Student: Which surface of the target does this minibinder cover? The target is an endonuclease domain-containing protein from Brevundimonas vesicularis.

Target sequence: MSLPEVLIWQRIRGHGFRRQHALGVFILDFYRAKDRLCIEIDGQQHDLARDARRDAWLADKDVRTIRIPATAVLNDPDAVAEFILSL

Starting binder, 92 residues: MKRELIREMLEVVQEVVKYFLEIQAKPSPELEKQRKKALDKLEEIFERLSGSKDVAPKNLKEFRTTLDAVQKGEAAATLLFYLFKSIKKLGQ

This is the structural model for those sequences.
């Protein structure tokens, strides 16, 4: 796991999240099964069309996705965790 | 007063995020209407706050810019955290 992922995991573990959750061909950074919520930590600018296709595939399986930039985590991991746990 | 308005905005943004996630999975005109109502409520509370001397102008501009981007639908899934954080900054 990347440093941003470690920082988030340290703060959300024990709150119903699983890390590195496999679903189909995808590995989800963090997944809460109770409400089928996926949290993705994005480290670099990436293909928006590919992300949209991944998110649409997950949504067809009733999985909802929130994407958070890795830089936001590095700048304020506590605020990111607070946001995630408020969902 | 400022503190209460910020708390209200944080509650409304939770509703906004919930509607974005529901629409992502199962789009519907009713859900989009509810999301718009929540965004309008958030903007209404912001306008009440924006006349206050207790809020730094750069934080007002940051929130306005982020809210505008969310309302336009630009990369909405990546903006929700920044919307949340910009509200927190208004309360500092």
């Amino acid at each position: 796991m990347s440093l941003p992922e470690v920082l988030i995991w340290q703060r959300i573990r024990g709150h119903g999240f699983r890390r590195q959750h496999a679903l189909g061909v995808f590995i989800l950074d963090f997944y809460r099964a109770k409400d089928r919520l996926c949290i993705e930590i994005d480290g670099q600018q990436h293909d928006l069309a590919r992300d949209a296709r991944r998110d649409a595939w997950l949504a067809d399986k009733d999985v909802r996705t929130i994407r958070i930039p890795a830089t936001a985590v590095l700048n304020d991991p506590d605020a990111v965790a607070e946001f995630i746990l408020s969902l | 007063m400022k503190r209460e308005l910020i708390r209200e905005m944080l509650e409304v943004v939770q509703e906004v995020v919930k509607y974005f996630l529901e629409i992502q999975a199962k789009p519907s005109p009713e859900l989009e209407k509810q999301r718009k109502k929540a965004l309008d409520k958030l903007e209404e509370i912001f306008e009440r706050l924006s006349g206050s001397k207790d809020v730094a102008p750069k934080n007002l501009k940051e929130f306005r810019t982020t809210l505008d981007a969310v309302q336009k639908g630009e990369a909405a899934a990546t903006l929700l955290f920044y919307l949340f954080k910009s509200i927190k900054k208004l309360g500092q």

Tutor: It covers a strand and the neighbouring helices near the target's C-terminus. Binder helix 1 lies against target R64, T65 and I66 in the strand and reaches F83 and L87. Binder helix 4 covers target R67, P69 and a nonpolar patch of A72, A79, V80 and F83, bordered by acidic D76 and E82. All structures and binding outcomes here are computed predictions rather than measurements. Each mutant is made from and compared with the reference, meaning the best design so far.

Student: What happens with the binder swaps Q24E and A77Y?

Tutor: The predicted effect is strongly negative. In the reference, binder Q24 in helix 1 hydrogen-bonds to the backbone of target T65, while binder A77 in helix 4 only grazes the strand. The mutant cannot be placed reliably. Glutamate lacks glutamine's hydrogen-bond donor and tyrosine may crowd the strand, so either could be responsible.

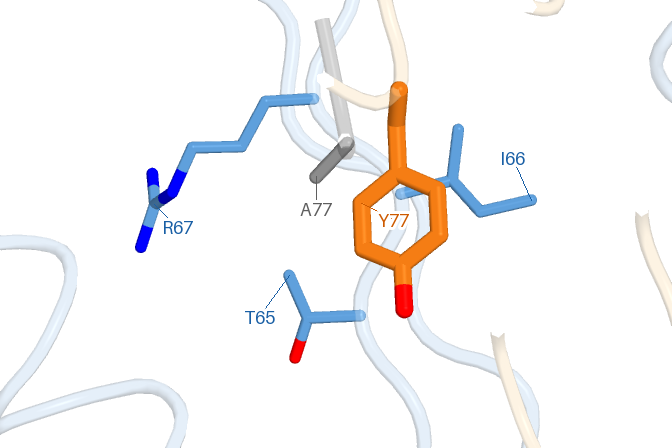
Binder A77Y beside target T65, I66 and R67, with the old side chain gray, the new one orange and target residues blue. Here and below, any dashes link polar atoms that lie close in one sampled model; a bond that most other predictions lack is treated as absent in the text.

Student: How about V17M with F81M?

Tutor: This pair has a large negative predicted effect. Binder V17 normally rests against target F83 and L87, and binder F81 against A72, A79, V80 and F83. With the methionines, no dependable arrangement emerges. Both swaps stay nonpolar, which suggests that shape matters at one or both sites.

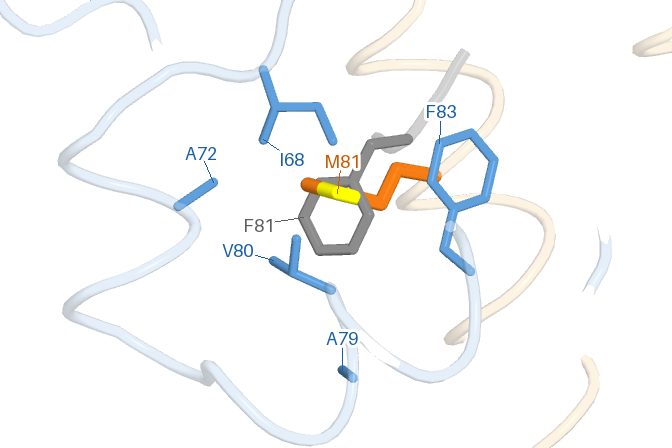
Binder F81M with target I68, A72, A79, V80 and F83.

Student: And Q14R, in helix 1?

Tutor: The predicted effect is about neutral, so the reference stays. Glutamine hardly reaches target S86, whereas the longer arginine lies against it and hydrogen-bonds to its backbone. However, binder A25, T78 and Y82 lose their respective contacts with target R64, R67 and P69, perhaps offsetting the gain.

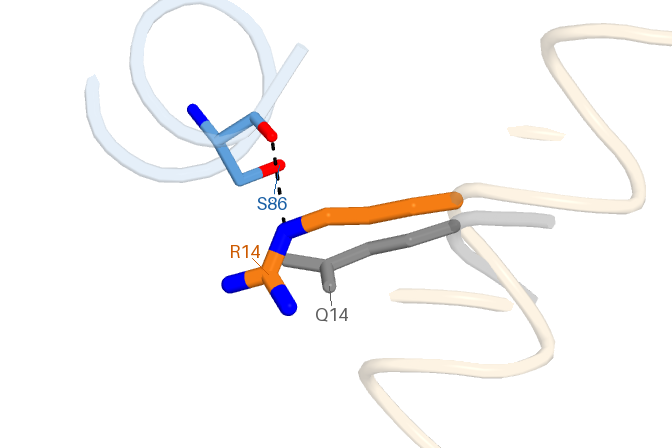
Binder Q14R beside target S86.

Student: What do A77D and F84M do in helix 4?

Tutor: Their predicted effect is negative. Binder D77 gains a salt bridge to target R67, but M84 touches only target F83, where phenylalanine also meets E82. Binder V17 also loses target F83, and binder A25 loses R64. The lost packing may outweigh the new charge pair, though neither swap can be singled out.

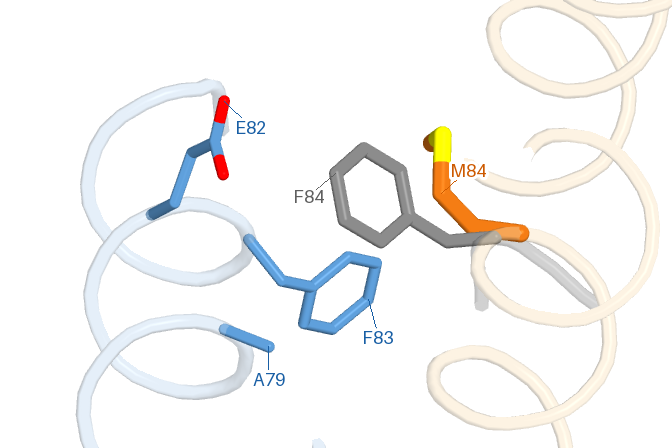
Binder F84M with target A79, E82 and F83.

Student: What about Q14E with F84Y?

Tutor: The prediction is a negative effect. Binder E14, like glutamine, only brushes target S86. Binder Y84 keeps target F83 but loses E82. Tyrosine's hydroxyl may fit poorly against this helix, although the added charge at binder position 14 could also contribute.

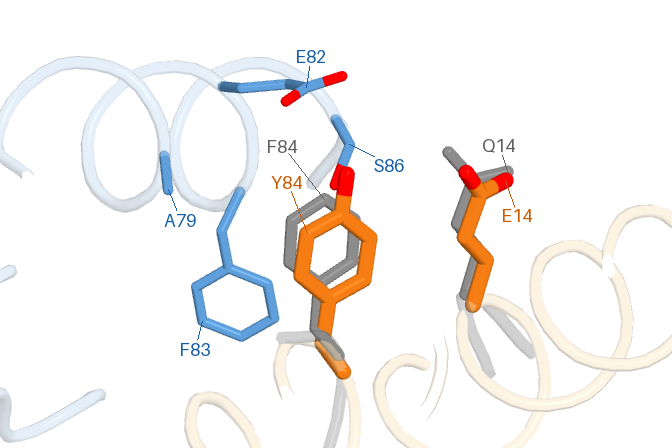
Binder F84Y and Q14E with target A79, E82, F83 and S86.

Student: What does T65S do, at the binder's own T65?

Tutor: Its predicted effect is essentially neutral, and it is not kept. This helix 3 position has no lasting target contact as threonine or serine. Binder A25 and Y82 lose touch with target R64 and P69 respectively, at no evident cost.

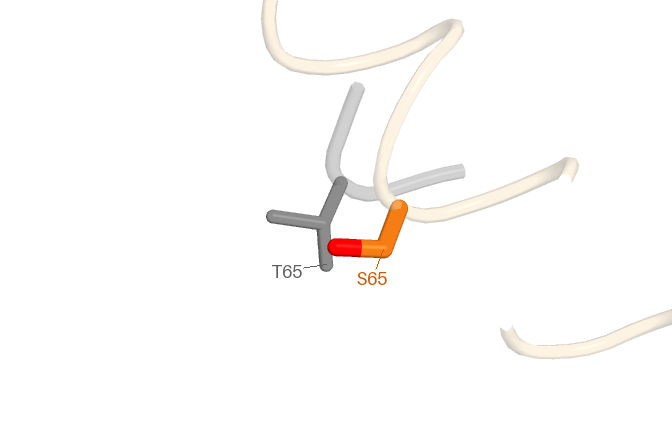
Binder T65S, with no target residue near enough to draw.

Student: And A56D, in a binder loop?

Tutor: Here too the predicted effect is roughly neutral. Neither alanine nor aspartate steadily touches the target, so the charge probably faces water. Binder A25, T78 and Y82 shed contacts with target R64, R67 and P69, suggesting that these contribute little. The starting design remains the reference.

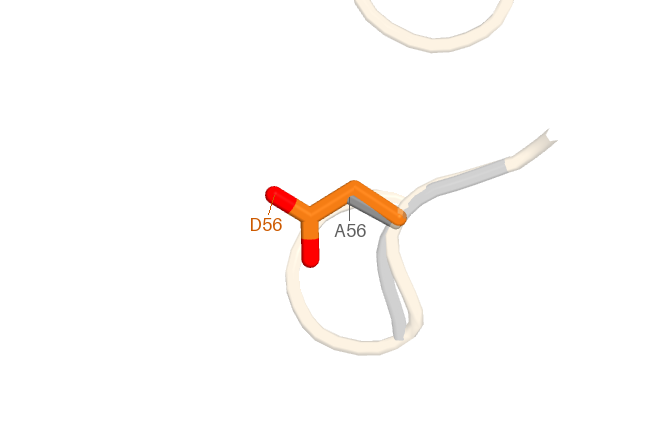
Binder A56D, with the old binder laid onto the new pose and no target residue close enough to show.

Student: What comes of A25I with L31N?

Tutor: The predicted effect is strongly positive, and this mutant becomes the reference. In helix 1, binder A25 touches only target R64, while isoleucine spreads across A59, D62, V63 and R64. Its branched hydrocarbon can cover nonpolar residues and the carbon portions of charged ones. Binder T78 loses target R67, and position 31 in binder helix 2 has no steady contact before or after. The contacts point to I25 as the likelier cause, but the swaps come together, and both carry forward.

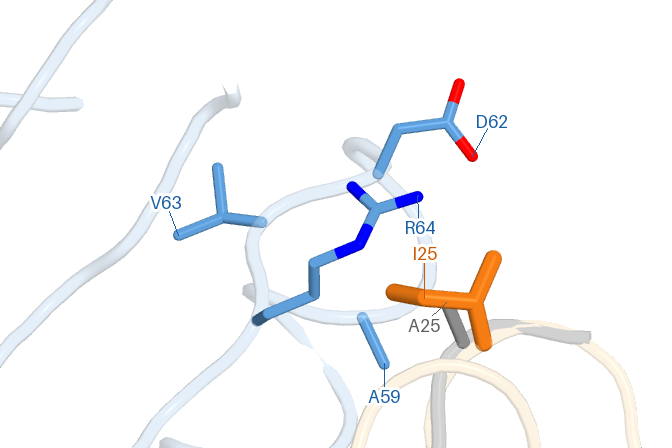
Binder A25I with target A59, D62, V63 and R64.

Student: From there, what about L21F and K88R?

Tutor: Together they have a negative predicted effect. Binder F21 keeps leucine's contacts with target R64 and I66 and adds L37, while binder R88 preserves the salt bridge to target E82. Binder Q14, F20 and Q24 gain contacts too, but V17 loses target F83 and Y82 loses target A72. Bulkier side chains may shift the helices, so added contacts need not mean a better fit.

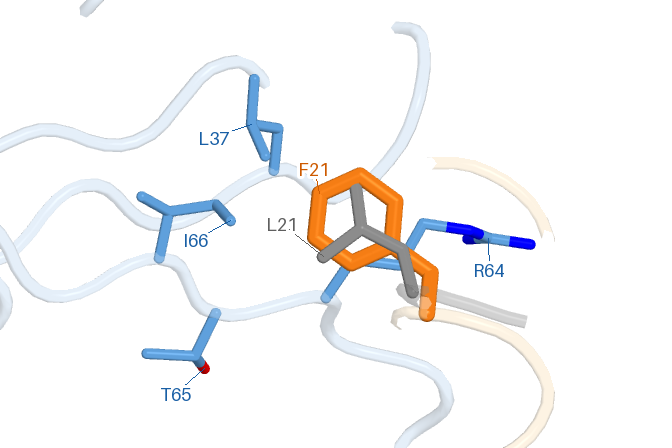
Binder L21F with target L37, R64, T65 and I66.

Student: How does E22D fare in helix 1?

Tutor: It comes out negative in the prediction. Both glutamate and the shorter aspartate form a salt bridge to target R64. Binder F20 and A77 gain contact with target I66, while binder Y82 loses A72. These changes do not clearly explain the result.

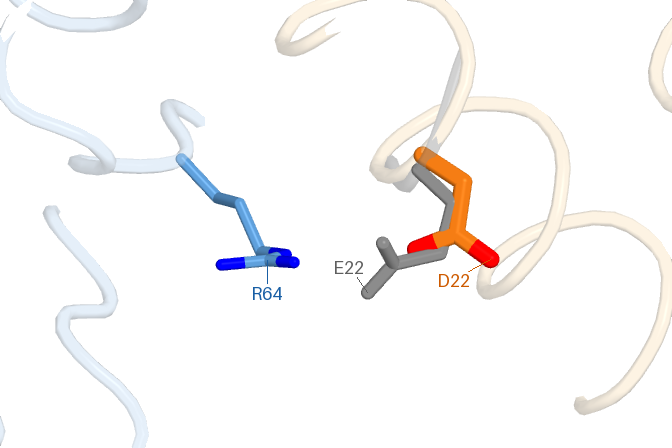
Binder E22D beside target R64.

Student: And A77T?

Tutor: The predicted effect is positive, so T77 joins I25 and N31 in the reference. Where alanine merely skims the strand, threonine sits against target I66 and hydrogen-bonds to the backbone of R67. Binder T78 also regains target R67. Threonine offers a methyl and a hydroxyl in little space, which plausibly suits a nonpolar side chain next to exposed backbone.

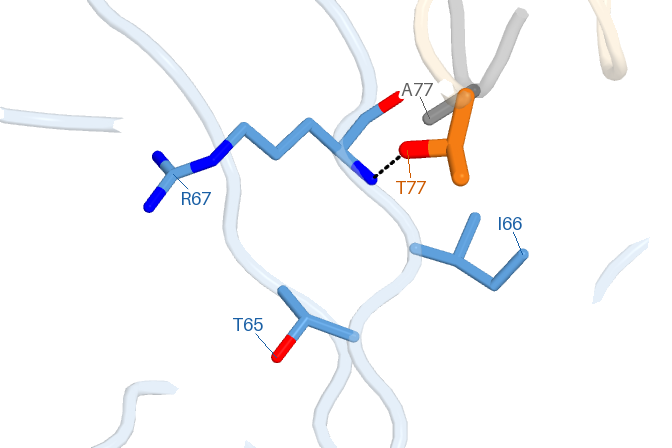
Binder A77T with target T65, I66 and R67.

Student: What if L21F is paired with Q24L?

Tutor: A strongly negative effect is predicted. Binder L24 loses glutamine's packing and backbone hydrogen bond at target T65. Binder F21 keeps target I66 but trades R64 for F83. Binder I25 also loses target D62 and R64, and V17 loses target F83. Leucine's side chain cannot hydrogen-bond, so helix 1 may lose an anchor, although F21 could share the blame.

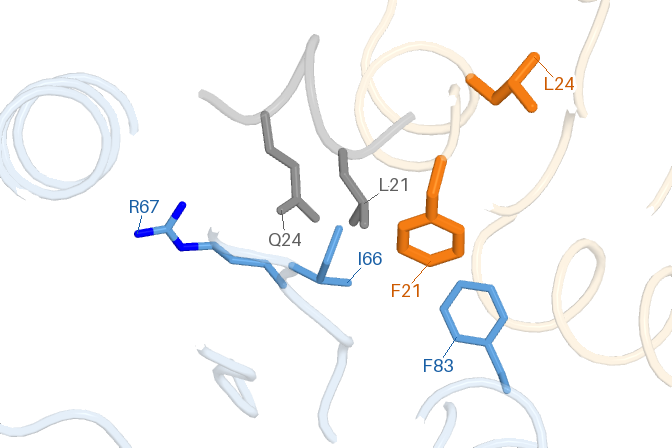
Binder L21F and Q24L with target I66, R67 and F83, the old binder laid onto the new pose.

Student: What about I25V with T77Y?

Tutor: The predicted effect is negative. Binder V25 touches target A59, D62 and R64, as isoleucine does in the current reference. Binder Y77 gives up threonine's hold on target I66 and the R67 backbone, only brushing T65 and R67. That is the more visible loss, though valine's smaller surface could matter.

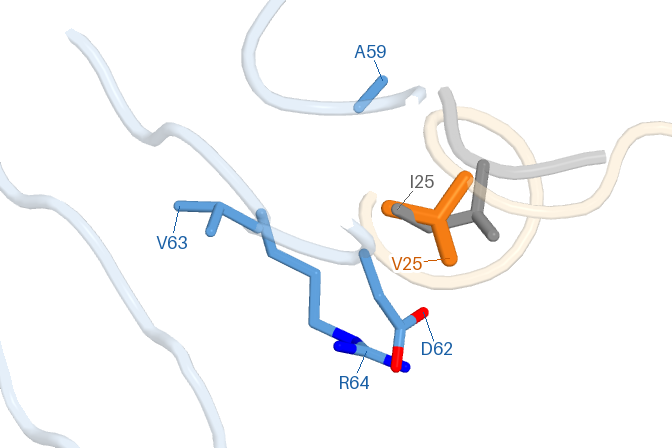
Binder I25V with target A59, D62, V63 and R64.

Student: And F81S alone?

Tutor: Its predicted effect is negative and large. Binder F81 spans target A72, A79, V80 and F83, and with serine the binder has no trustworthy placement. A small polar side chain presumably leaves that hydrophobic patch uncovered. Because this is a single swap, the loss can be traced to position 81.

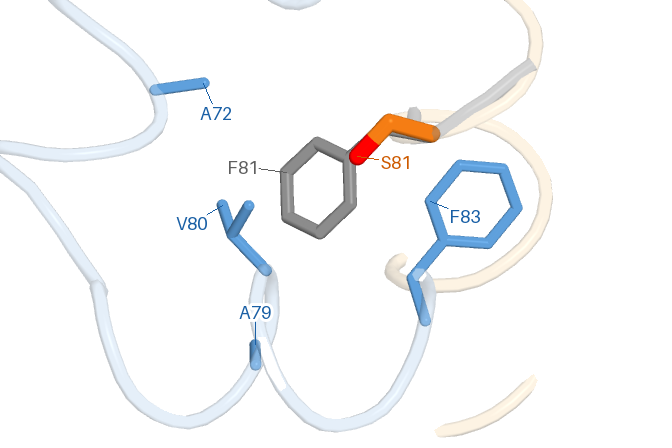
Binder F81S with target A72, A79, V80 and F83, the mutant laid onto the earlier design's pose.

Student: How do I25W and F81L turn out?

Tutor: Strongly negative, by the prediction. The binder adopts a different pose, with W25 leaving target A59, D62 and R64 to lie against D42 and R67 and hydrogen-bond to the R67 backbone. Binder L81 retains only target F83. Tryptophan may be too large for its original site, leucine too small for the patch, or both.

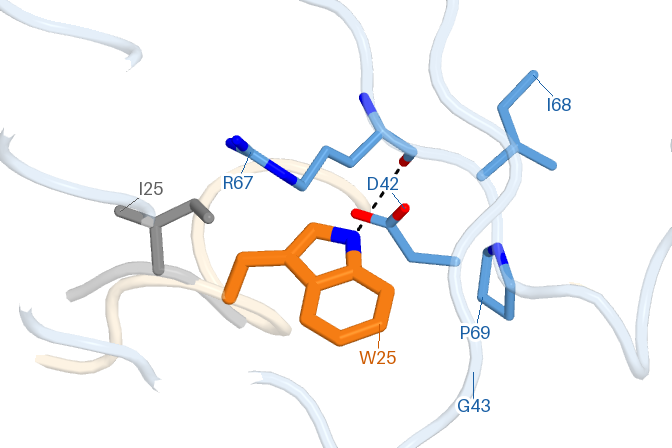
Binder I25W with target D42, G43, R67, I68 and P69, the old binder laid onto the new pose.

Student: What about T77A with F81T?

Tutor: The predicted effect is again strongly negative. The swaps remove the hydroxyl that bonds to target R67 and the ring that covers the nonpolar patch, and the mutant's position is too uncertain to read new contacts. Given F81S, losing the ring may suffice, with the return to alanine probably adding to the cost.

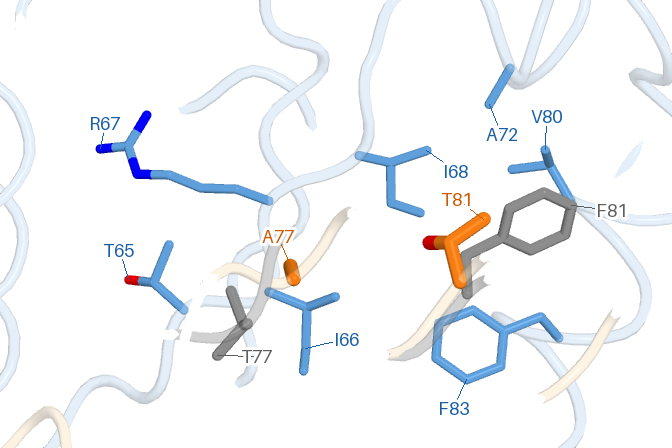
Binder F81T and T77A with target T65 to I68, A72, V80 and F83, the mutant laid onto the earlier design's pose.

Student: And T77Y by itself?

Tutor: That has a negative predicted effect. Despite its size, tyrosine makes only glancing contact with target T65, I66 and R67, losing threonine's packing and hydrogen bond. Its hydroxyl probably sits too far out to reach the same backbone. This swap is therefore unfavorable even without I25V.

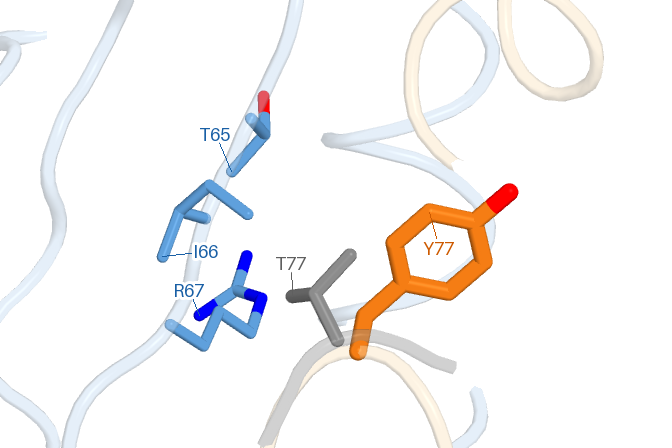
Binder T77Y with target T65, I66 and R67.

Student: What does L80W do in helix 4?

Tutor: The effect is predicted to be negative. Binder L80 lightly touches target I66 and F83, whereas tryptophan settles against F83. Binder F20, E22 and T78 gain contacts, but V17 loses target F83 and T77 loses its packing against target I66. The large ring may displace neighbours that already fit.

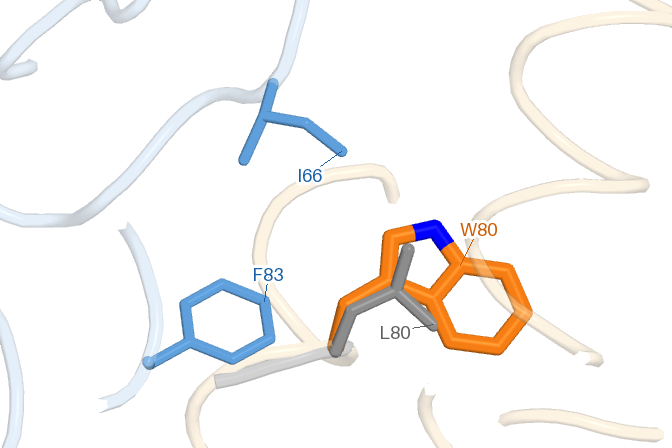
Binder L80W with target I66 and F83.

Student: Which design is best overall?

Tutor: The one carrying A25I, L31N and A77T. It is predicted to be far better than the start, and its interface is modelled with confidence.

Final sequence: MKRELIREMLEVVQEVVKYFLEIQIKPSPENEKQRKKALDKLEEIFERLSGSKDVAPKNLKEFRTTLDAVQKGEAATTLLFYLFKSIKKLGQ

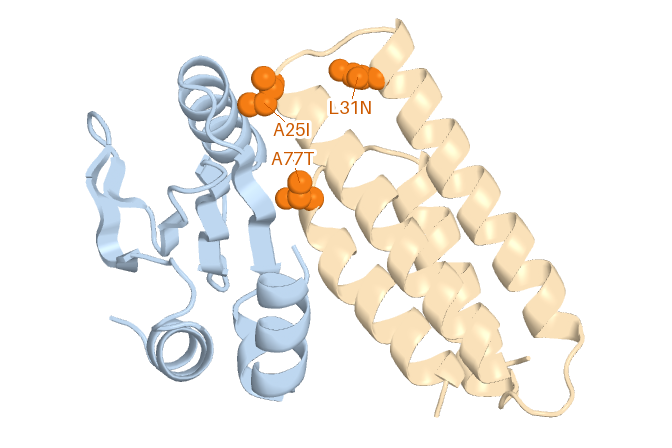
The final complex, with the target pale blue, the binder pale orange and the side chains changed by A25I, L31N and A77T as orange spheres.

Student: So what does this target want from a binder?

Tutor: On the target's helices, the predictions favor nonpolar cover: binder F81 over target A72, A79, V80 and F83, supported by binder V17 and F84 around target F83. At the rim, binder K85 and K88 pair with target D76 and E82, though no mutant isolates their value.

Along the strand, they favor backbone hydrogen bonds from binder Q24 to target T65 and from a compact T77 to target R67. Beside these belong medium-sized aliphatic side chains: binder L21 against target R64 and I66, and binder I25, introduced with N31, against target A59, D62 and R64.

The predictions argue against replacing binder F81, especially with a small polar residue, against tyrosine at 77 or tryptophan at 80, and against shortening E22. On the weaker evidence of paired swaps, they also discourage replacing binder Q24 or F84, and placing aspartate at 77 or aromatic rings at 21 and 25. Overall, they favor side chains that add contact while leaving their neighbours' fit largely intact.